Biochemist: What surface of the target does this antibody Fv cover?

Structural biologist: A helical patch and its neighbouring loops on a metal-sulfur cluster assembly factor from Actinomycetota. All the structures and outcomes we discuss are computed predictions, with no measurement behind them.

Biochemist: The target sequence is: MTVVDQDDIREAMKQVDDPELGINVVDLGLLYEVRVDEGTGKVDLDMTLTSMGCPLTDQIIADVRKFVEPLDGVTAVDVNWVWDPPWGPDKMTDDGKLMMKVMGYG

The starting design is: VH: EVQLVQSGAEVKKPGSSVKVSCKASGGTISNYYISWVRQAPGQGLEWMGAIIPFVDTTNYAQKFQGRVTITADESTSTAYMELSSLRSEDTAVYYCARLTHTTDYFDYWGQGTLVTVSS VL: NFMLTQPHSVSESPGKTVTISCTRSSGSSVGGYIQWYQQRPGSAPTTVIYEDTKRLSGVPDRFSGSIDSSSNSASLTISGLKTEDEADYYCQSYDYFSQVDIFGGGTKLTVL

Predicted starting complex, target first:
């Protein structure tokens, strides 16, 4: 019985971009928690957004499913939107901060 | 140890331009955010703009947009700030400061360059 | 852009504790960590606190930074005040969306 590792899920989530910023959700600090039900292989992701009014949550959910559901041991994945604590730039990784500082000068 | 060494004080007439240099010794500027911050006599710190030389990316404060140009020469590890159409209100000490790419604070400050604009 | 508001001046006696506030205005921008800089007369600024609470190496532990998310503010606290602490203090934060650095107006600390 394969049990999916949370680290494998986090690595897959680096392929999921915020569609407005073009930066992956892990480096932006938008992935608050990963829960795996080891008995069923169901994955629950607590996620947030840089603002509550983002119209593109369906795109993010579709990408989450695209990259997480193929992982061995995963039977389903759900995104749970959470707003507490509110997102701030302190949630970003160092790579996310650098990407934010250089973007938009094309 | 890194030092930011700035060019010497200047006296300028209204309407002219000034170009201040900021040389990094003992280090590089290529992967660093180089900011320019000024301070008029008796006043606070005022951010003017910044460059990341590696990607030649510049940002300017709205107040200085159109009058300030920040450039860098990676081969000499030197950043430059040019302020044009000088007015008496531009009399200030001009600092360069380095922001590391992994942190949100200025880790080194230049010694400052006094620019005096007088008739 | 947001603004950072500091009191113009504060004063306190040697050996006492002073707190300097830095309040972020509301707006469309999201700010990063708060930094604190010390500037003695005639000198360039030097870093005291970075990333809200972290002291730069060599800064005495009587300097501390804190945040209060309920009031959208940060504080620099200096305990055991010494006459050498007399300086101007600036808070600063980066606005990630507009890509600009924002400084507070500065606070003159007088040690009486």
């Amino acid at each position: 019985m394969t049990v999916v590792d949370q680290d494998d899920i986090r690595e897959a989530m680096k392929q999921v971009d915020d569609p407005e910023l073009g930066i992956n959700v892990v480096d932006l600090g938008l992935l608050y928690e990963v829960r795996v039900d080891e008995g069923t292989g169901k994955v629950d992701l607590d996620m947030t957004l840089t603002s509550m009014g983002c119209p593109l949550t369906d795109q993010i959910i579709a990408d989450v499913r695209k990259f997480v559901e193929p992982l061995d041991g995963v039977t389903a994945v759900d995104v749970n939107w959470v707003w507490d604590p509110p997102w701030g730039p302190d949630k970003m990784t160092d790579d996310g901060k650098l990407m934010m500082k250089v973007m938009g000068y094309g | 140890e890194v030092q930011l060494v700035q060019s010497g004080a200047e006296v300028k007439k209204p309407g002219s331009s000034v170009k201040v240099s900021c040389k990094a010794s003992g280090g590089t500027i290529s992967n660093y955010y180089i900011s320019w911050v000024r301070q008029a006599p008796g006043q606070g710190l005022e951010w003017m703009g910044a460059i990341i030389p590696f990607v030649d990316t510049t940002n300017y404060a709205q107040k200085f947009q159109g009058r300030v140009t920040i450039t860098a020469d990676e081969s000499t590890s030197t950043a430059y700030m040019e302020l044009s159409s000088l007015r008496s209100e531009d009399t200030a000490v001009y600092y360069c400061a380095r922001l590391t790419h992994t942190t949100d604070y200025f880790d080194y400050w230049g010694q400052g360059t006094l620019v005096t604009v007088s008739s | 852009n947001f603004m950072l508001t500091q009191p113009h001046s504060v004063s306190e006696s040697p050996g006492k504790t002073v707190t300097i506030s830095c309040t972020r205005s509301s707006g469309s921008s999201v700010g990063g960590y708060i930094q604190w800089y010390q500037q003695r007369p005639g000198s360039a600024p030097t870093t005291v606190i970075y990333e809200d609470t972290k002291r730069l190496s060599g800064v005495p532990d009587r300097f501390s930074g804190s945040i209060d998310s309920s009031s959208n503010s940060a504080s620099l606290t200096i305990s055991g005040l010494k006459t050498e602490d007399e300086a101007d203090y600036y808070c600063q934060s980066y606005d990630y969306f507009s890509q600009v650095d924002i400084f507070g107006g500065g606070t003159k600390l007088t040690v009486l």

Numbering runs sequentially along each chain. H: marks the heavy chain and L: the light, while target residues have no prefix. What happens in the first trial, L: tyrosine 96 to isoleucine?

Structural biologist: This CDR-L3 tyrosine lies against Pro89, Met92, Lys97, Met100 and Lys101. Computed binding goes down sharply with the edit. The variant cannot be placed reliably on the target, so I can only infer that a branched side chain fails to replace the broad ring.

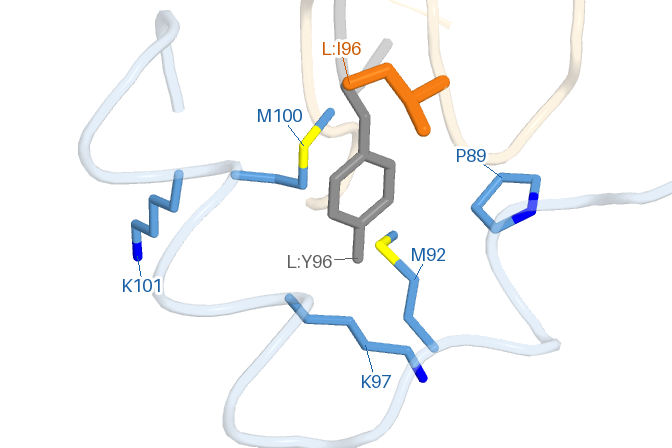
L: tyrosine 96 to isoleucine, with the old side chain gray, the new one orange, and target Pro89, Met92, Lys97, Met100 and Lys101 blue. These views use one predicted model apiece and draw its polar contacts as dashes; some don't hold up in repeat predictions, and the text doesn't count them.

Biochemist: And H: histidine 101 to leucine, in CDR-H3?

Structural biologist: The histidine only grazes Leu98. Leucine comes out ahead in the prediction, and this variant becomes the working design. It rests on Leu98, and its backbone hydrogen-bonds to Lys101. Elsewhere, H:Ile52 meets Lys101, H:Val55 meets Val102 and L:Phe97 meets Thr50. Pairing nonpolar side chains probably seats the loop better.

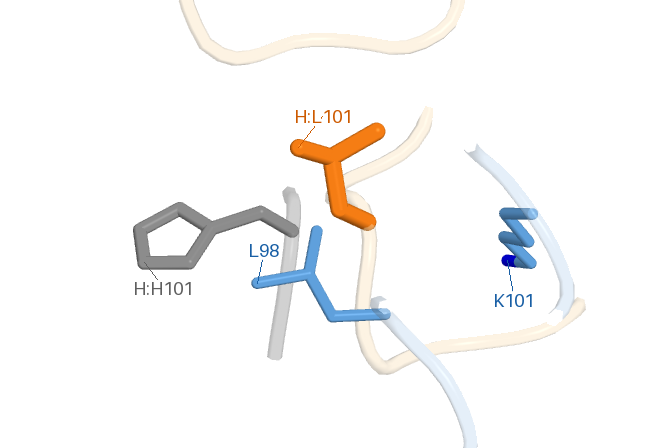
H: histidine 101 to leucine, beside target Leu98 and Lys101.

Biochemist: What about L: tyrosine 94 to phenylalanine?

Structural biologist: That CDR-L3 tyrosine leans on Lys101. The variant falls far behind in the prediction, so tyrosine stays. Phenylalanine still touches Lys101, but L:Phe97 loses Thr50 and Trp87. Since only a hydroxyl is removed, that group may help hold the loop in shape.

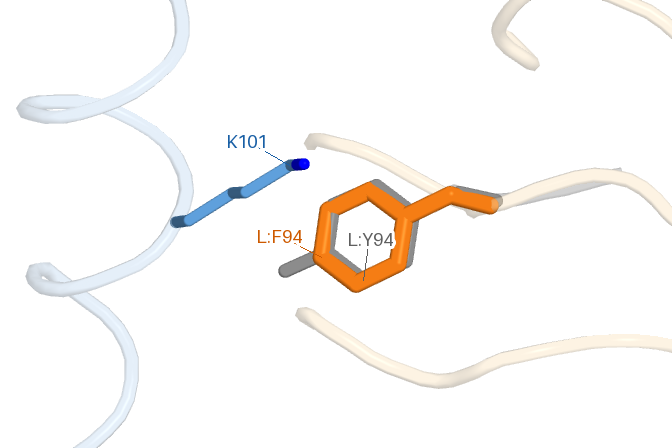
L: tyrosine 94 to phenylalanine, beside target Lys101.

Biochemist: How does H: threonine 57 to lysine fare?

Structural biologist: The threonine, in CDR-H2, hardly reaches Val102. Computed binding goes up, and the working design takes the lysine. It lies against Val102, while H:Val55 gains contact with Tyr105. The likely benefit is reach, since lysine's long hydrocarbon stem can cover nonpolar surface while its charge stays in water.

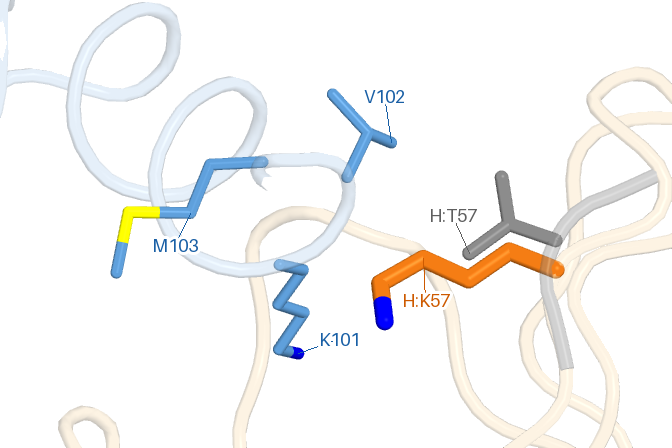
H: threonine 57 to lysine, with target Lys101, Val102 and Met103.

Biochemist: In the same loop, H: isoleucine 52 to threonine?

Structural biologist: Isoleucine sits against Lys101. Replacing it sends computed binding steeply down. Threonine makes only a glancing contact with Val102, and is probably too small and polar to cover the stem of Lys101.

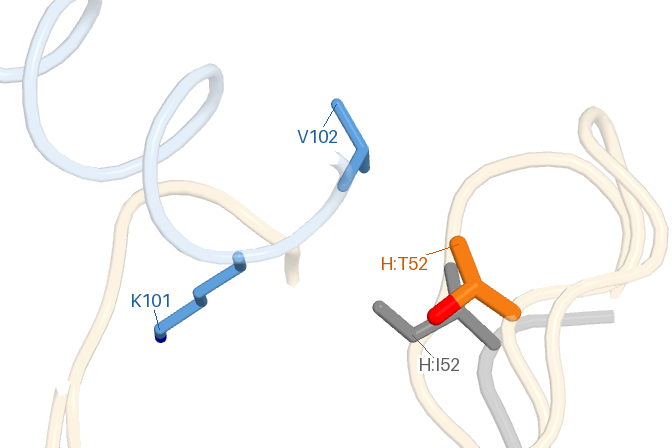
H: isoleucine 52 to threonine, near target Lys101 and Val102.

Biochemist: What does L: tyrosine 96 to glutamine do?

Structural biologist: The tyrosine still spans Pro89, Met92, Lys97, Met100 and Lys101. Glutamine comes out far behind in the prediction, again without a trustworthy placement. Neither a polar nor an aliphatic replacement serves, which suggests that this surface needs the large, flat aromatic side chain.

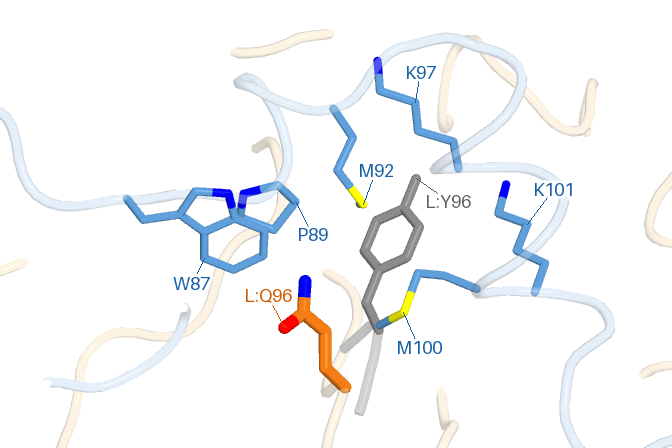
L: tyrosine 96 to glutamine, overlaid on the earlier design's pose, with target Trp87, Pro89, Met92, Lys97, Met100 and Lys101.

Biochemist: And H: threonine 100 to tyrosine?

Structural biologist: This CDR-H3 residue hydrogen-bonds to Lys101 through its backbone. Computed binding is about level, and the working design keeps threonine. Tyrosine merely brushes Lys101, so the ring seems to find nothing useful, and the original bond may count for little.

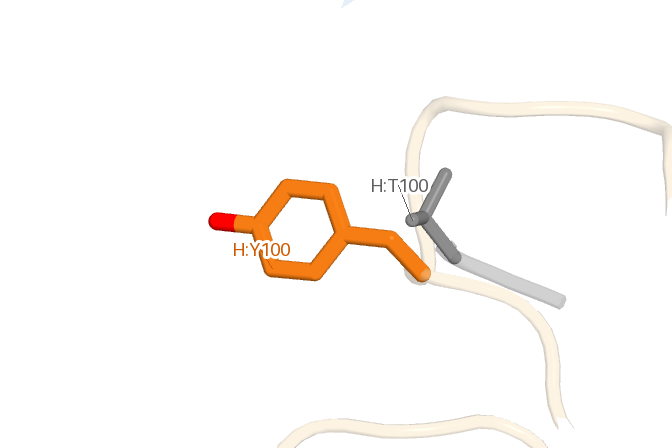
H: threonine 100 to tyrosine, with no target residue near enough to be drawn.

Biochemist: Next door, what about H: leucine 101 to serine?

Structural biologist: Leucine has its Leu98 contact and its backbone bond to Lys101. Computed binding goes down a long way. Serine scarcely reaches either residue. Although H:Tyr33 picks up Lys101, H:Ile52 loses it, H:Val55 loses Tyr105 and L:Phe97 loses Leu21. Taken with the histidine result, this points to a need for nonpolar bulk opposite Leu98.

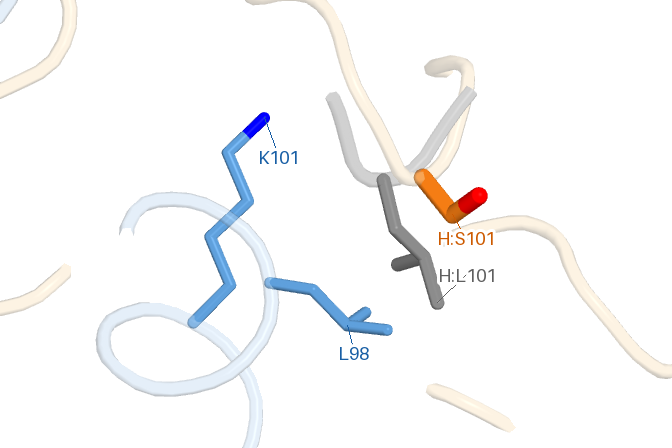
H: leucine 101 to serine, beside target Leu98 and Lys101.

Biochemist: What comes of L: phenylalanine 97 to isoleucine?

Structural biologist: That CDR-L3 ring nestles among Leu21, Thr50, Trp87 and Met100. The prediction puts isoleucine far behind. It touches Tyr105 instead, while H:Val55 loses Tyr105, L:Tyr96 loses Lys97 and H:Leu101 loses its backbone bond to Lys101. Hydrophobicity alone seems insufficient, and the ring's size and shape probably anchor this side of the interface.

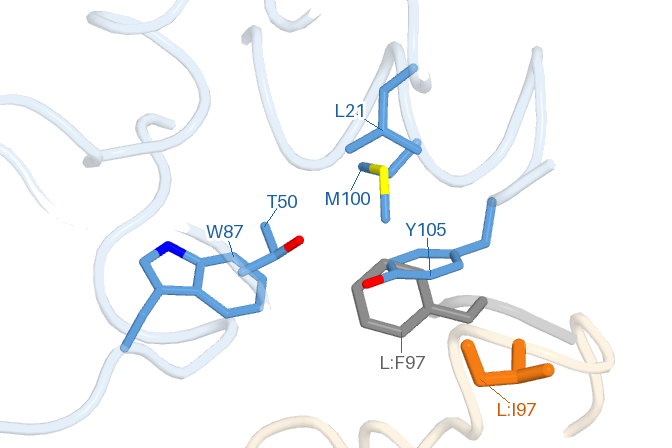
L: phenylalanine 97 to isoleucine, with target Leu21, Thr50, Trp87, Met100 and Tyr105.

Biochemist: Over in CDR-L1, L: valine 30 to histidine?

Structural biologist: Valine lies along Trp87, Gly88 and Pro89. The two versions roughly tie in the prediction, so valine remains. Histidine retains only Trp87, and perhaps its ring makes up there for what it gives away elsewhere.

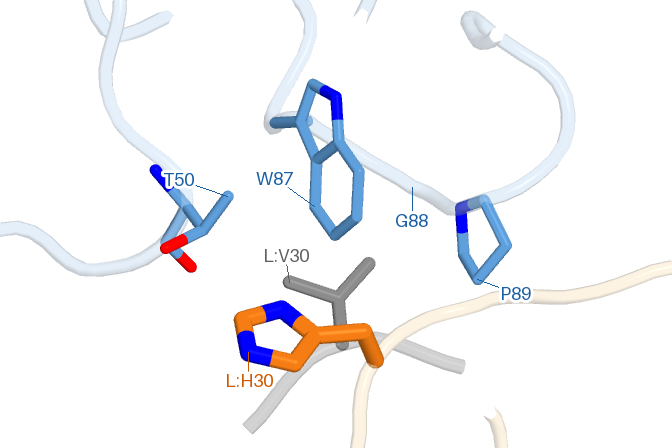
L: valine 30 to histidine, near target Thr50, Trp87, Gly88 and Pro89.

Biochemist: How about H: leucine 99 to serine?

Structural biologist: This leucine, at the start of CDR-H3, has only marginal contact with Lys101. Computed binding goes up, and serine joins the working design. Its contact is just as marginal, and H:Leu101 loses its backbone bond to Lys101, so the contacts do not explain the gain.

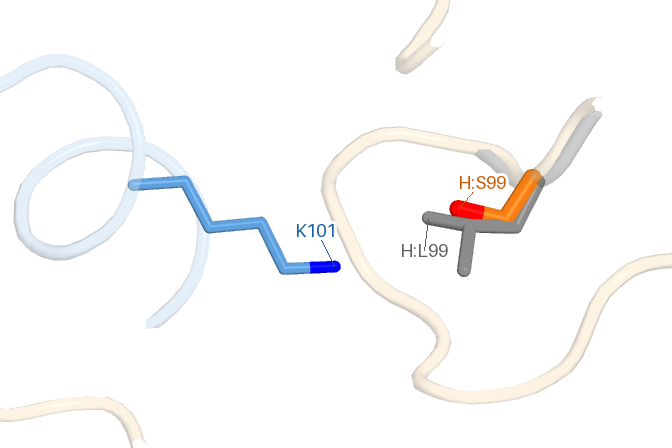
H: leucine 99 to serine, near target Lys101.

Biochemist: And H: threonine 100 to aspartate?

Structural biologist: In the current working design, the threonine just skims Lys101. Computed binding hardly moves, and the edit is not carried forward. Aspartate also skims Lys101 without forming a salt bridge. As with tyrosine, the side chain here appears to have little to do with the target.

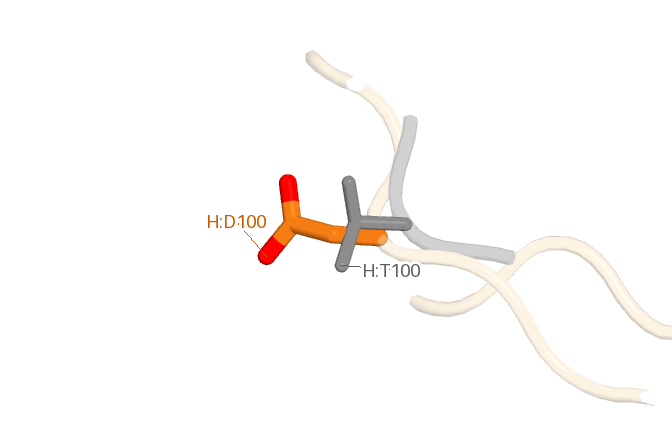
H: threonine 100 to aspartate, with no target residue close enough to show.

Biochemist: What about H: aspartate 104 to glutamate?

Structural biologist: The aspartate, also in CDR-H3, forms a salt bridge with Lys101. Glutamate comes out about even in the prediction, so aspartate stays. The longer acid gives up the bridge and only brushes Lys97. That bridge may contribute little overall, as often happens when charges can interact with water instead.

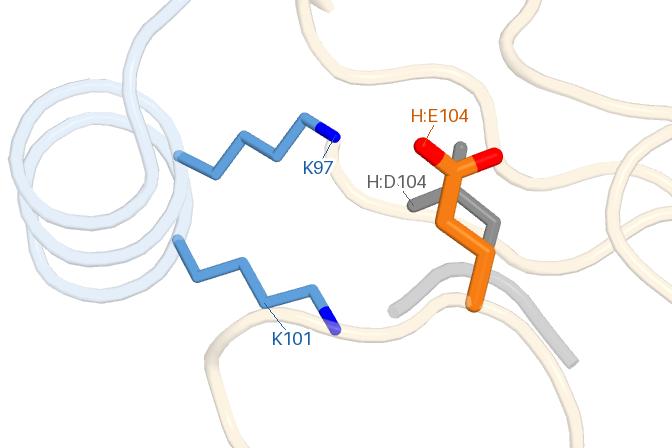
H: aspartate 104 to glutamate, with target Lys97 and Lys101.

Biochemist: What happens with H: serine 99 to tyrosine?

Structural biologist: Serine is barely within reach of Lys101. With tyrosine, computed binding goes down, even though the ring settles against Lys101 and H:Leu101 regains its backbone bond. Serine outdoes both larger residues, so bulk here may crowd the loop at a cost that extra contacts do not repay.

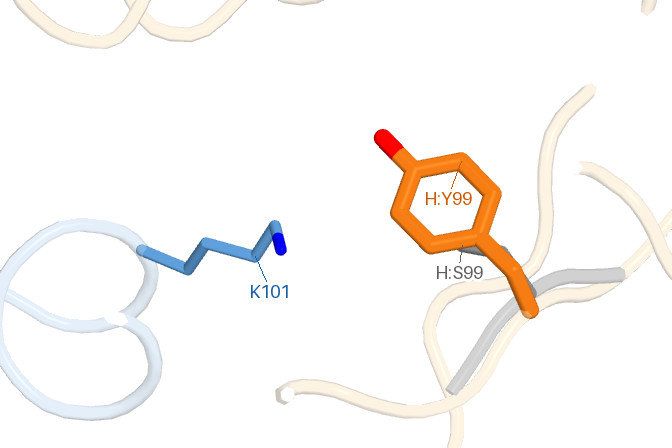
H: serine 99 to tyrosine, beside target Lys101.

Biochemist: And L: glutamine 99 to tyrosine?

Structural biologist: This CDR-L3 glutamine hydrogen-bonds to the backbone of Met100, Lys101 and Met103. Tyrosine lands far behind in the prediction. It rests against Gly104, and those bonds are gone. Backbone groups at the end of a helix often lack partners, and a slim amide probably serves them in a way that the ring cannot.

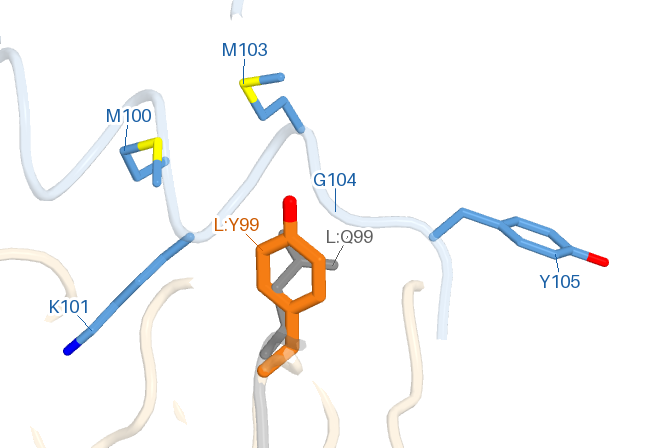
L: glutamine 99 to tyrosine, with target Met100, Lys101, Met103, Gly104 and Tyr105.

Biochemist: Which design is best overall?

Structural biologist: The one combining H: histidine 101 to leucine, H: threonine 57 to lysine and H: leucine 99 to serine, with the light chain unchanged. It comes out far ahead of the start in the prediction, with a confidently modelled interface.

Its sequence is: VH: EVQLVQSGAEVKKPGSSVKVSCKASGGTISNYYISWVRQAPGQGLEWMGAIIPFVDKTNYAQKFQGRVTITADESTSTAYMELSSLRSEDTAVYYCARSTLTTDYFDYWGQGTLVTVSS VL: NFMLTQPHSVSESPGKTVTISCTRSSGSSVGGYIQWYQQRPGSAPTTVIYEDTKRLSGVPDRFSGSIDSSSNSASLTISGLKTEDEADYYCQSYDYFSQVDIFGGGTKLTVL

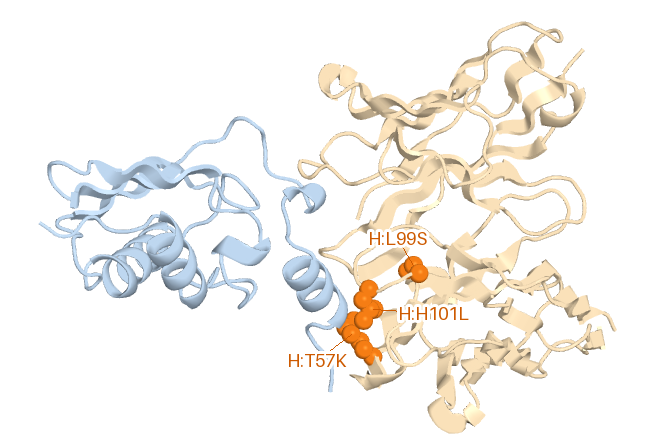
The whole final complex, with the target pale blue, the binder pale orange and side chains that differ from the start as orange spheres.

Biochemist: So what does this target want from a binder?

Structural biologist: The predictions favor an aromatic CDR-L3, with L:Tyr96 across the surface from Pro89 to Lys101, L:Phe97 among Leu21, Thr50, Trp87 and Met100, and L:Tyr94, hydroxyl included, beside Lys101. The amide of L:Gln99 adds hydrogen bonds to the target's backbone. From the heavy chain they favor hydrocarbon contact, with H:Leu101 on Leu98, H:Ile52 on Lys101 and Val102, and the long H:Lys57 reaching Val102 and Tyr105. They also prefer the small H:Ser99 at the base of CDR-H3.

H:Thr100, H:Asp104 and L:Val30 tolerate the replacements tried, with no clear gain. To preserve predicted binding, avoid stripping the CDR-L3 rings, putting small polar residues in place of H:Ile52 or H:Leu101, or bringing in a bulky ring at H:Ser99 or L:Gln99.